The surface that the binder covers on this target, an acyl carrier protein from Burkholderiaceae, is built around an exposed strand near the start of the chain. The N-terminal tail lies at one end of that strand and a helix at the other. The binder is an 84-residue minibinder. All structures and binding effects described here come from computed models of the complex, and none has been measured.

Target sequence: MAAPSFVYTISCVAKMLGESEDWLDELATMNLEPEDGCLGIIDELDVPAEQLVSVTAFTDAGIEALRELVAEAKRQSGATGSAGG

Starting binder sequence: MKLEILKITKDSDGNISIEGKFEHDGEEYSVQIYSDKNMVQVAIYEDEDILMVGQERIDSNMSEEELIEIMEEAIEQFIEMLNQ

Here is the predicted structure of the unmutated complex.
Amino acid sequence: MAAPSFVYTISCVAKMLGESEDWLDELATMNLEPEDGCLGIIDELDVPAEQLVSVTAFTDAGIEALRELVAEAKRQSGATGSAGG
Amino acid sequence: MKLEILKITKDSDGNISIEGKFEHDGEEYSVQIYSDKNMVQVAIYEDEDILMVGQERIDSNMSEEELIEIMEEAIEQFIEMLNQ
Repeated sequence: MAAPSFVYTISCVAKMLGESEDWLDELATMNLEPEDGCLGIIDELDVPAEQLVSVTAFTDAGIEALRELVAEAKRQSGATGSAGG
Repeated sequence: MKLEILKITKDSDGNISIEGKFEHDGEEYSVQIYSDKNMVQVAIYEDEDILMVGQERIDSNMSEEELIEIMEEAIEQFIEMLNQ
């Protein structure tokens, strides 16, 4: 039997990175795709499909990609010329 | 690692649910695993806030012992990620 692959919710990642959950969710939603390791998971199973609530979650690769987005966002707020190009 | 098993439930179809808890760095966490004949799912919570999920498709029912091993692996991985 193979061990499961693990994903970490936005709540968990916000704790790890020490950043706002809402801000990280915005960064991930705008910049990452499921192939990058950012995906939605279902946190409740017995509701109709149209009422399912998804929670943003990350693989190890997704966490590393999000770390880079955070670092880039912070560089851009300190380096005004980059966004103008 | 100090996984404490709180409850094991097995239904008439052979589906198994196990609830446990563990402590790390003074914080208490819940860990739950569920398995039927097609899949196993493990999750770690702090209070009611889901933090980590693992899921895998399987071909046959898993034993309680196998499920506990998966819970322990999930806990080890969770702690390792927190230490990064």

In the starting model, the binder's fifth strand pairs with the target strand, with backbone hydrogen bonds from binder L51 to target T9 and from binder V53 to target V7. The target's aromatic F6 and Y8 are covered by binder M52 and by one face of the binder's helix. Each variant is compared with the parent sequence, meaning the best design so far, and its edits carry forward only if it improves on that parent.

The first variant changes I to V at position 50, on the pairing strand, and is predicted to bind about as well as the parent sequence. Valine is one carbon smaller, but it still rests against target T9 and keeps the backbone hydrogen bond to it. Elsewhere, binder I70 loses touch with target M1 at no evident cost.

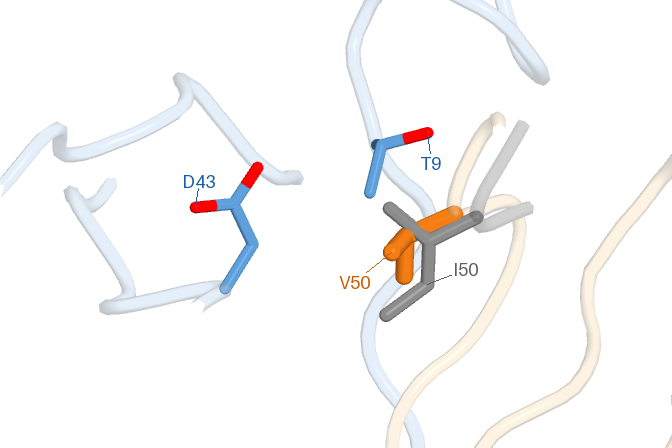
I to V at position 50, with the old side chain in gray, the new one in orange, and target T9 and D43 in blue. Dashes in these pictures mark polar contacts in a single prediction; the text follows the consensus of the predictions, so the two can differ.

Changing M to K at position 62, in a binder loop, also leaves predicted binding about level. Methionine leans on target M1, while lysine finds no lasting partner. This greasy contact at the very tip of the target's tail appears to be dispensable.

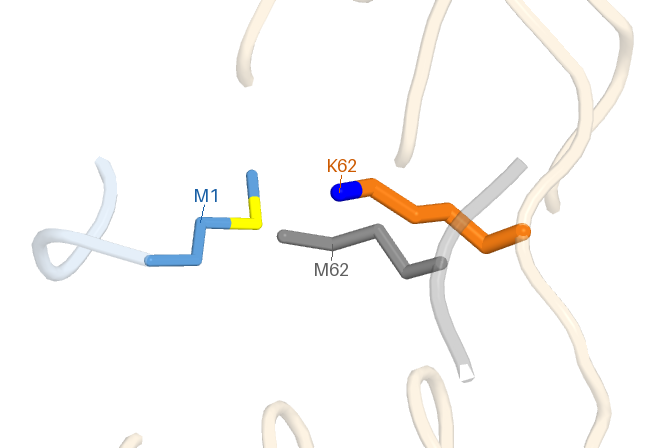
M to K at position 62, shown with target M1.

The next variant combines I to L at position 50, A to S at position 74 and Q to T at position 77, and it is predicted to bind better. Leucine keeps the hold on target T9 and also reaches target D43, perhaps because it branches farther from the backbone than isoleucine does. On the binder's helix, S74 and T77 sit against target F6 as their predecessors did, although the shorter threonine gives up glutamine's hydrogen bond to target Y8. Leucine's reach is a plausible source of the gain, but the edits arrive together and none can be credited alone. All three enter the parent sequence.

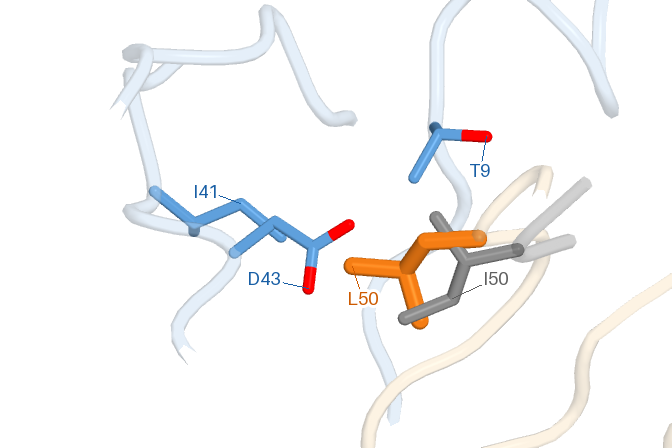
I to L at position 50, shown with target T9, I41 and D43.

Together, S to T at position 17, E to Q at position 56 and M to L at position 62 make no clear difference to predicted binding. Position 17, on the second strand, does not engage the target with either residue. Q56 stays against target P4 and adds a hydrogen bond to the backbone of target A2, while L62 takes over methionine's contact with target M1. A hydrogen bond to an exposed tail may earn little because water can satisfy the same groups.

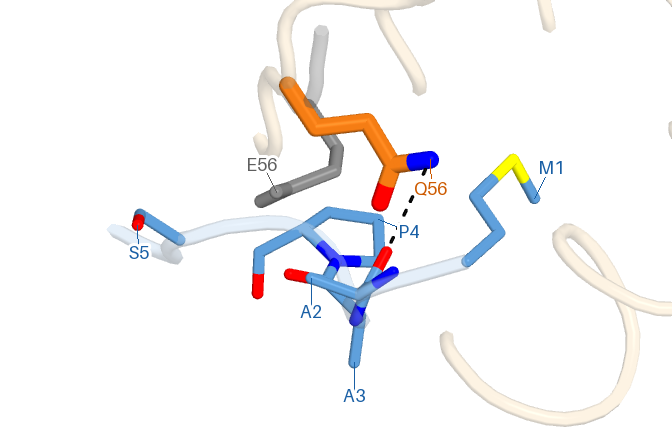
E to Q at position 56, beside the target's stretch from M1 to S5.

With Q to V at position 55, the design is predicted to bind much as before. This residue of the pairing strand meets target S5 through a hydrogen bond between the two backbones. Valine preserves that bond, which needs no particular side chain.

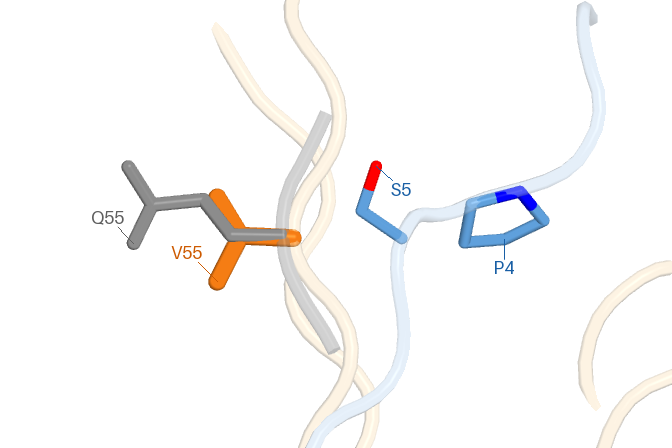
Q to V at position 55, shown with target P4 and S5.

An edit of D to N at position 49 is neutral in the prediction. Aspartate forms a hydrogen bond with target S11, whereas the similarly shaped but uncharged asparagine only grazes it, and binder I70 slips away from target M1. The bond to S11 does not seem to bear much load.

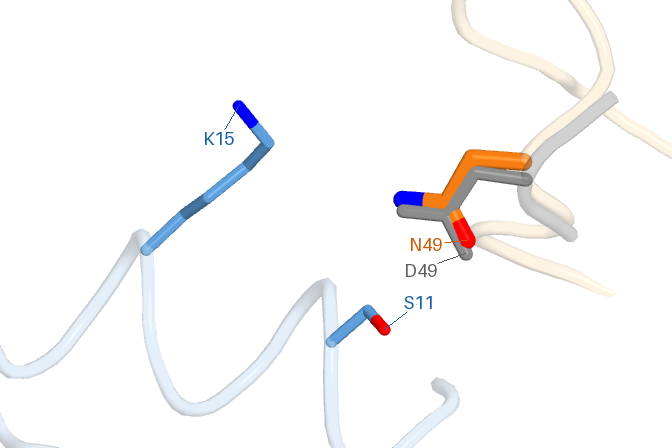
D to N at position 49, shown with target S11 and K15.

The variant with E to Y at position 73, on the binder's helix, is predicted to bind more tightly. Glutamate has no stable contact here, but tyrosine lies against target M1, P4 and F6. Those side chains form a nonpolar patch, which probably suits a broad aromatic ring better than a carboxylate that prefers water. The gain comes even though binder E56 lets go of target P4 and binder M62 of target M1. Y73 joins the parent sequence.

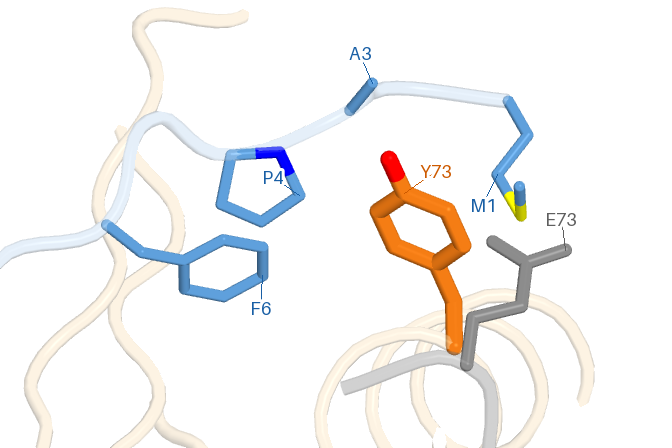
E to Y at position 73, shown with target M1, A3, P4 and F6.

Combining L to A at position 50, L to I at position 51 and L to E at position 82 gives a design predicted to bind far more weakly. A50 keeps the backbone hydrogen bond to target T9 but loses leucine's side-chain contact with T9 and D43. I51 still pairs with T9 and touches target C12, though a further backbone hydrogen bond to T9 disappears. At the end of the binder's helix, L82 brushes target M16, while E82 has no regular partner.

Binder D49 also loses its bond to target S11, and new contacts from binder V42 to target P4 and from binder M81 to target I63 do not compensate. Looser packing around T9 is a reasonable suspect, but the damage cannot be assigned to any one edit. The parent sequence stays as it is.

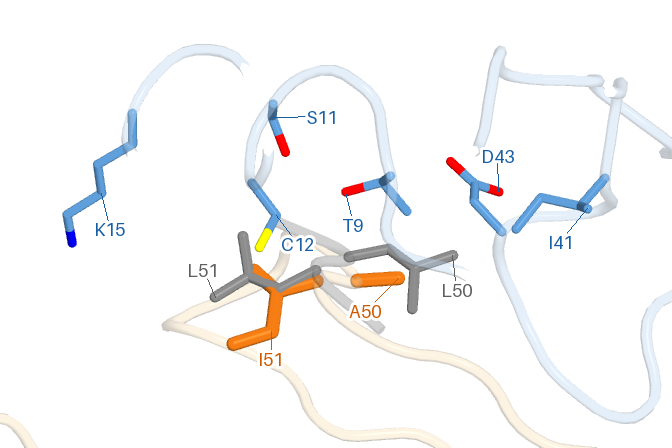
L to I at position 51 and L to A at position 50, shown with target T9, S11, C12, K15, I41 and D43.

Changing Y to D at position 73 yields a variant predicted to bind worse. The short, charged aspartate keeps none of the ring's contacts with target M1, P4 and F6. Binder L51 also loses a backbone hydrogen bond to target T9, and binder E56 parts from target A3. Both acidic residues tried here fare worse than tyrosine, which supports the idea that covering this nonpolar patch matters. Y73 stays.

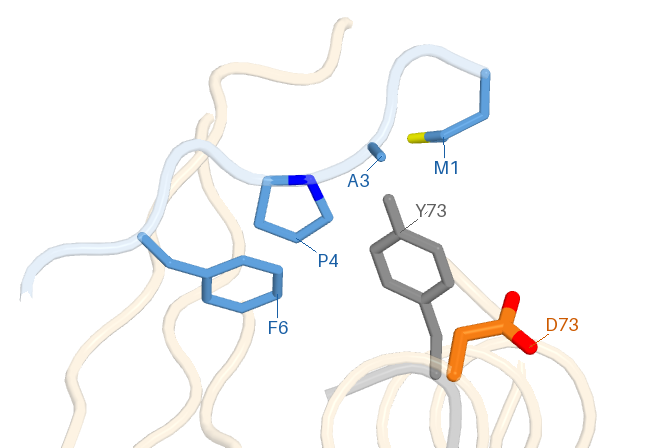
Y to D at position 73, shown with target M1, A3, P4 and F6.

After an edit of E to G at position 46, on the fourth strand, predicted binding is essentially unchanged. Glycine removes the salt bridge to target K15. Meanwhile, binder D49 trades its hydrogen bond with target S11 for simple contact, and binder M81 picks up target I63. Surface salt bridges often contribute little because both charges are already comfortable in water, and that may be the case here.

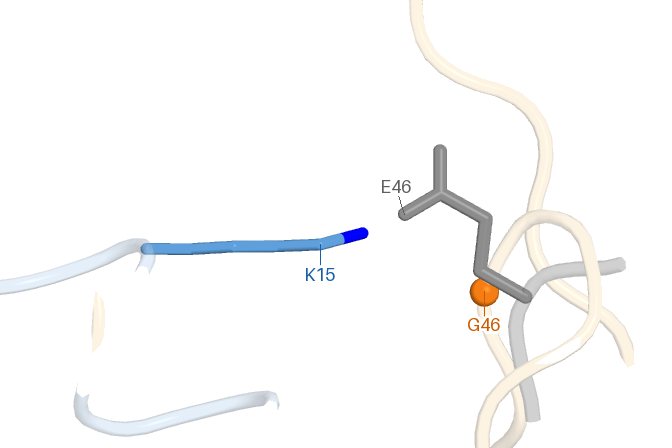
E to G at position 46, shown with target K15.

The variant carrying L to M at position 51 is predicted to bind on a par with the parent sequence. Methionine retains the backbone bonds to target T9 and the contact with target C12, and it also touches target S11. Binder F78 comes against C12 as well. A flexible nonpolar side chain seems to fit here, but the added contacts bring no clear benefit.

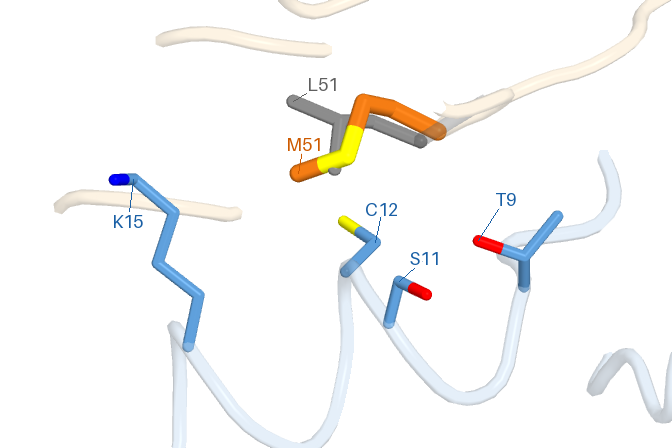
L to M at position 51, shown with target T9, S11, C12 and K15.

Predicted binding holds steady with Q to V at position 41, on the fourth strand. Glutamine only skims target L45, and valine makes no consistent contact, so there is probably little to lose. Binder I70 again drops its contact with target M1.

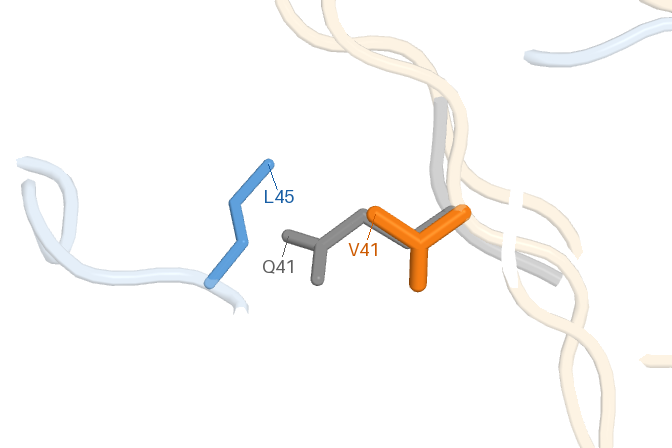
Q to V at position 41, shown with target L45.

An edit of M to S at position 1, the binder's own first residue, gives a design predicted to bind better. Neither residue makes a sustained contact with the target, and the only shift elsewhere is that binder V53 no longer touches target I41. The contacts do not explain this gain. S1 is carried into the parent sequence.

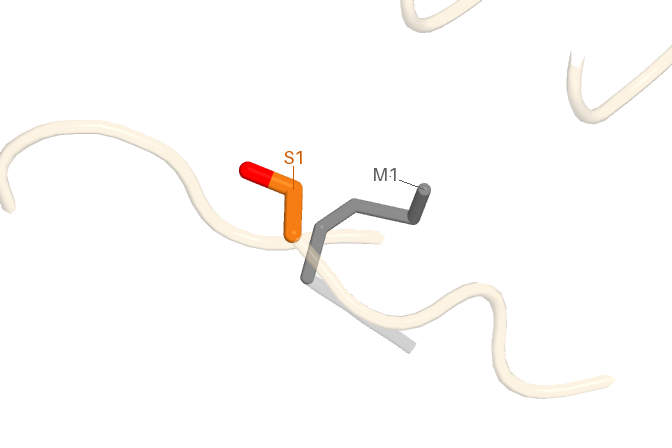
M to S at binder position 1, with no target residue near enough to be drawn.

Tried on its own, E to Q at position 56 leaves the design predicted to bind about equally well. Glutamate touches target A3, whereas glutamine lies along target A2, A3 and P4 and forms a hydrogen bond to the backbone of A2. At the same time, binder Y73 loses target M1. As in the earlier combination, glutamine's closer engagement with the tail brings no net advantage.

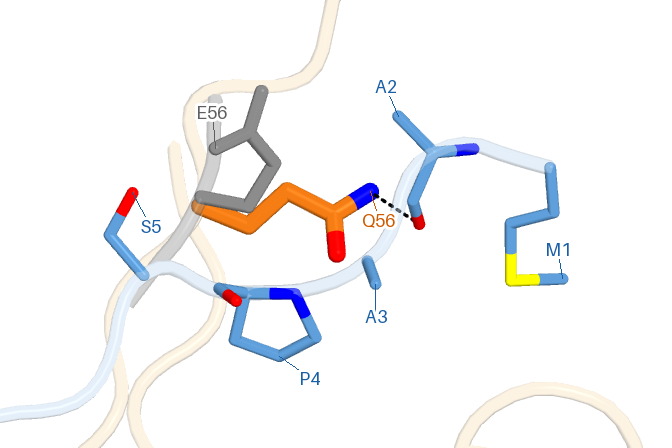
E to Q at position 56, shown with target M1, A2, A3, P4 and S5.

Changing N to D at position 38 has no appreciable effect on predicted binding. The edit adds a negative charge to a binder loop, where neither the old side chain nor the new one engages the target.

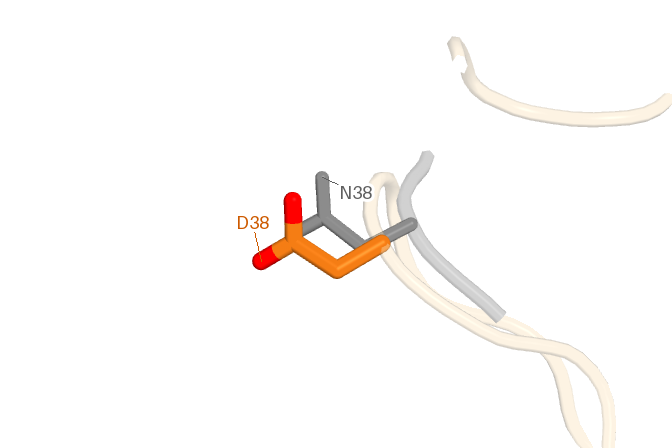
N to D at position 38, with no target residue close enough to appear.

For Q to L at position 55, the prediction is again similar binding. The backbone hydrogen bond to target S5 persists, while binder V53 regains target I41 and binder I70 loses target M1. Glutamine, valine and leucine all perform alike here, suggesting that this position contributes mainly through its backbone.

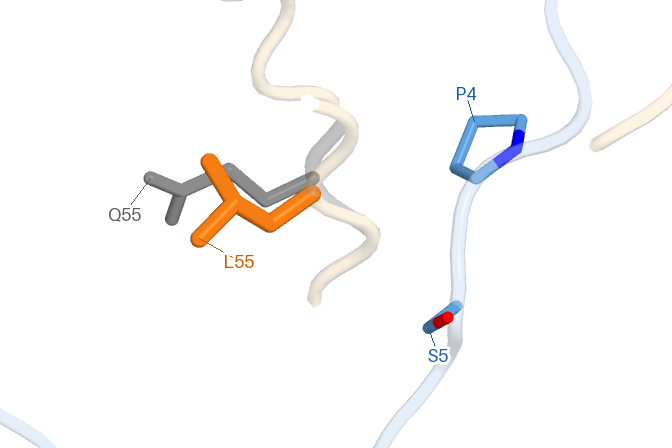
Q to L at position 55, shown with target P4 and S5.

A variant with L to K at position 82 is predicted to bind neither better nor worse. In this parent sequence, leucine has no persistent contact with the target, and lysine gains none. The end of the helix can evidently accept a positive charge, though that does not tell us what glutamate contributed to the earlier combined variant.

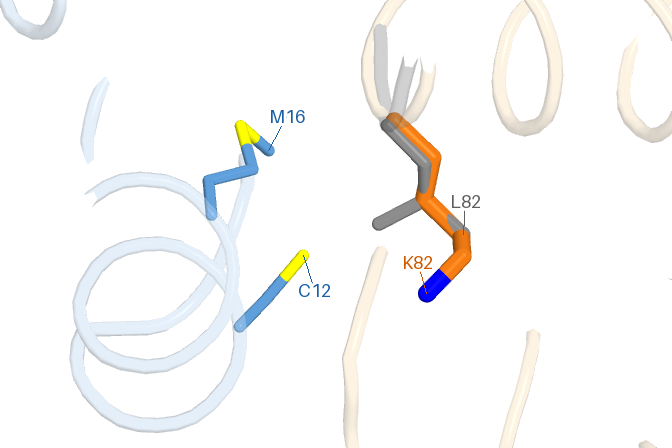
L to K at position 82, shown with target C12 and M16.

Combining I to V at position 58, M to E at position 62 and M to Q at position 81 leaves predicted binding about where it is. The loop residues at 58 and 62 go from a faint touch on target A2 to resting against target M1. Q81 keeps methionine's contacts with target Y8 and M16 and adds target I63. Binder E56 shifts from target A3 to A2, and binder Y73 loses target M1. These changes may be individually small or may cancel out, and none of the edits is kept.

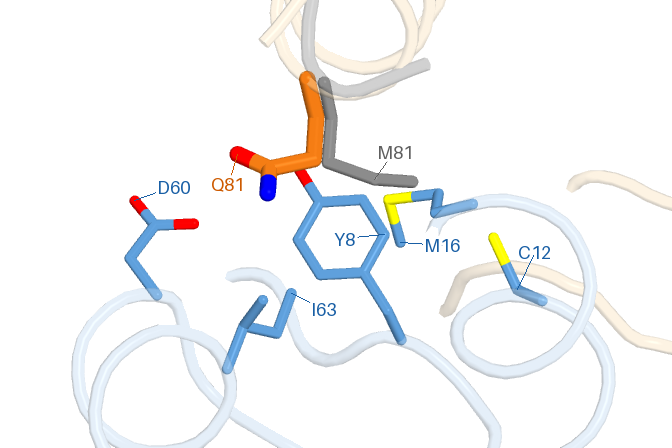
M to Q at position 81, shown with target Y8, C12, M16, D60 and I63.

The best design overall is the parent sequence established by M to S at position 1. It also carries I to L at position 50, E to Y at position 73, A to S at position 74 and Q to T at position 77. It is predicted to bind far better than the starting design, and its interface is modelled with confidence.

Final binder sequence: SKLEILKITKDSDGNISIEGKFEHDGEEYSVQIYSDKNMVQVAIYEDEDLLMVGQERIDSNMSEEELIEIMEYSIETFIEMLNQ

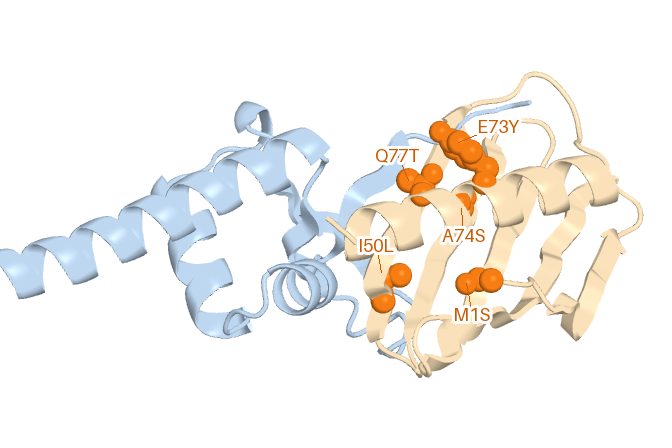
The whole final complex, with the target in pale blue, the binder in pale orange, and side chains that differ from the start as orange spheres.

The predictions favor a binder that pairs with the target's exposed strand and covers the nonpolar side chains beside it. Binder positions 51, 53 and 55 supply the backbone pairing to target T9, V7 and S5, so they call for residues that sit comfortably in a strand. Leucine or methionine serves at 51, next to target C12, and 55 accepts polar and nonpolar side chains alike. Binder M52 covers target F6 and Y8, helped by S74 and T77 over F6 and by M81 over Y8, while I70 meets the target's tail. Leucine at 50, reaching target T9 and D43, is favored as part of a set with the small residues at 74 and 77. The clearest single preference at the interface is for tyrosine at 73, spanning target M1, P4 and F6. Serine at binder position 1 is also favored, for no reason visible in the contacts.

The predictions argue against an acidic residue at 73, and against combining alanine at 50 with isoleucine at 51 and glutamate at 82. They are largely indifferent to the salt bridge with target K15 and to side-chain hydrogen bonds with target S11 or A2. What they favor most is an intact strand pairing, with side chains large enough to cover the surface around target T9 and the nonpolar patch around target P4 and F6.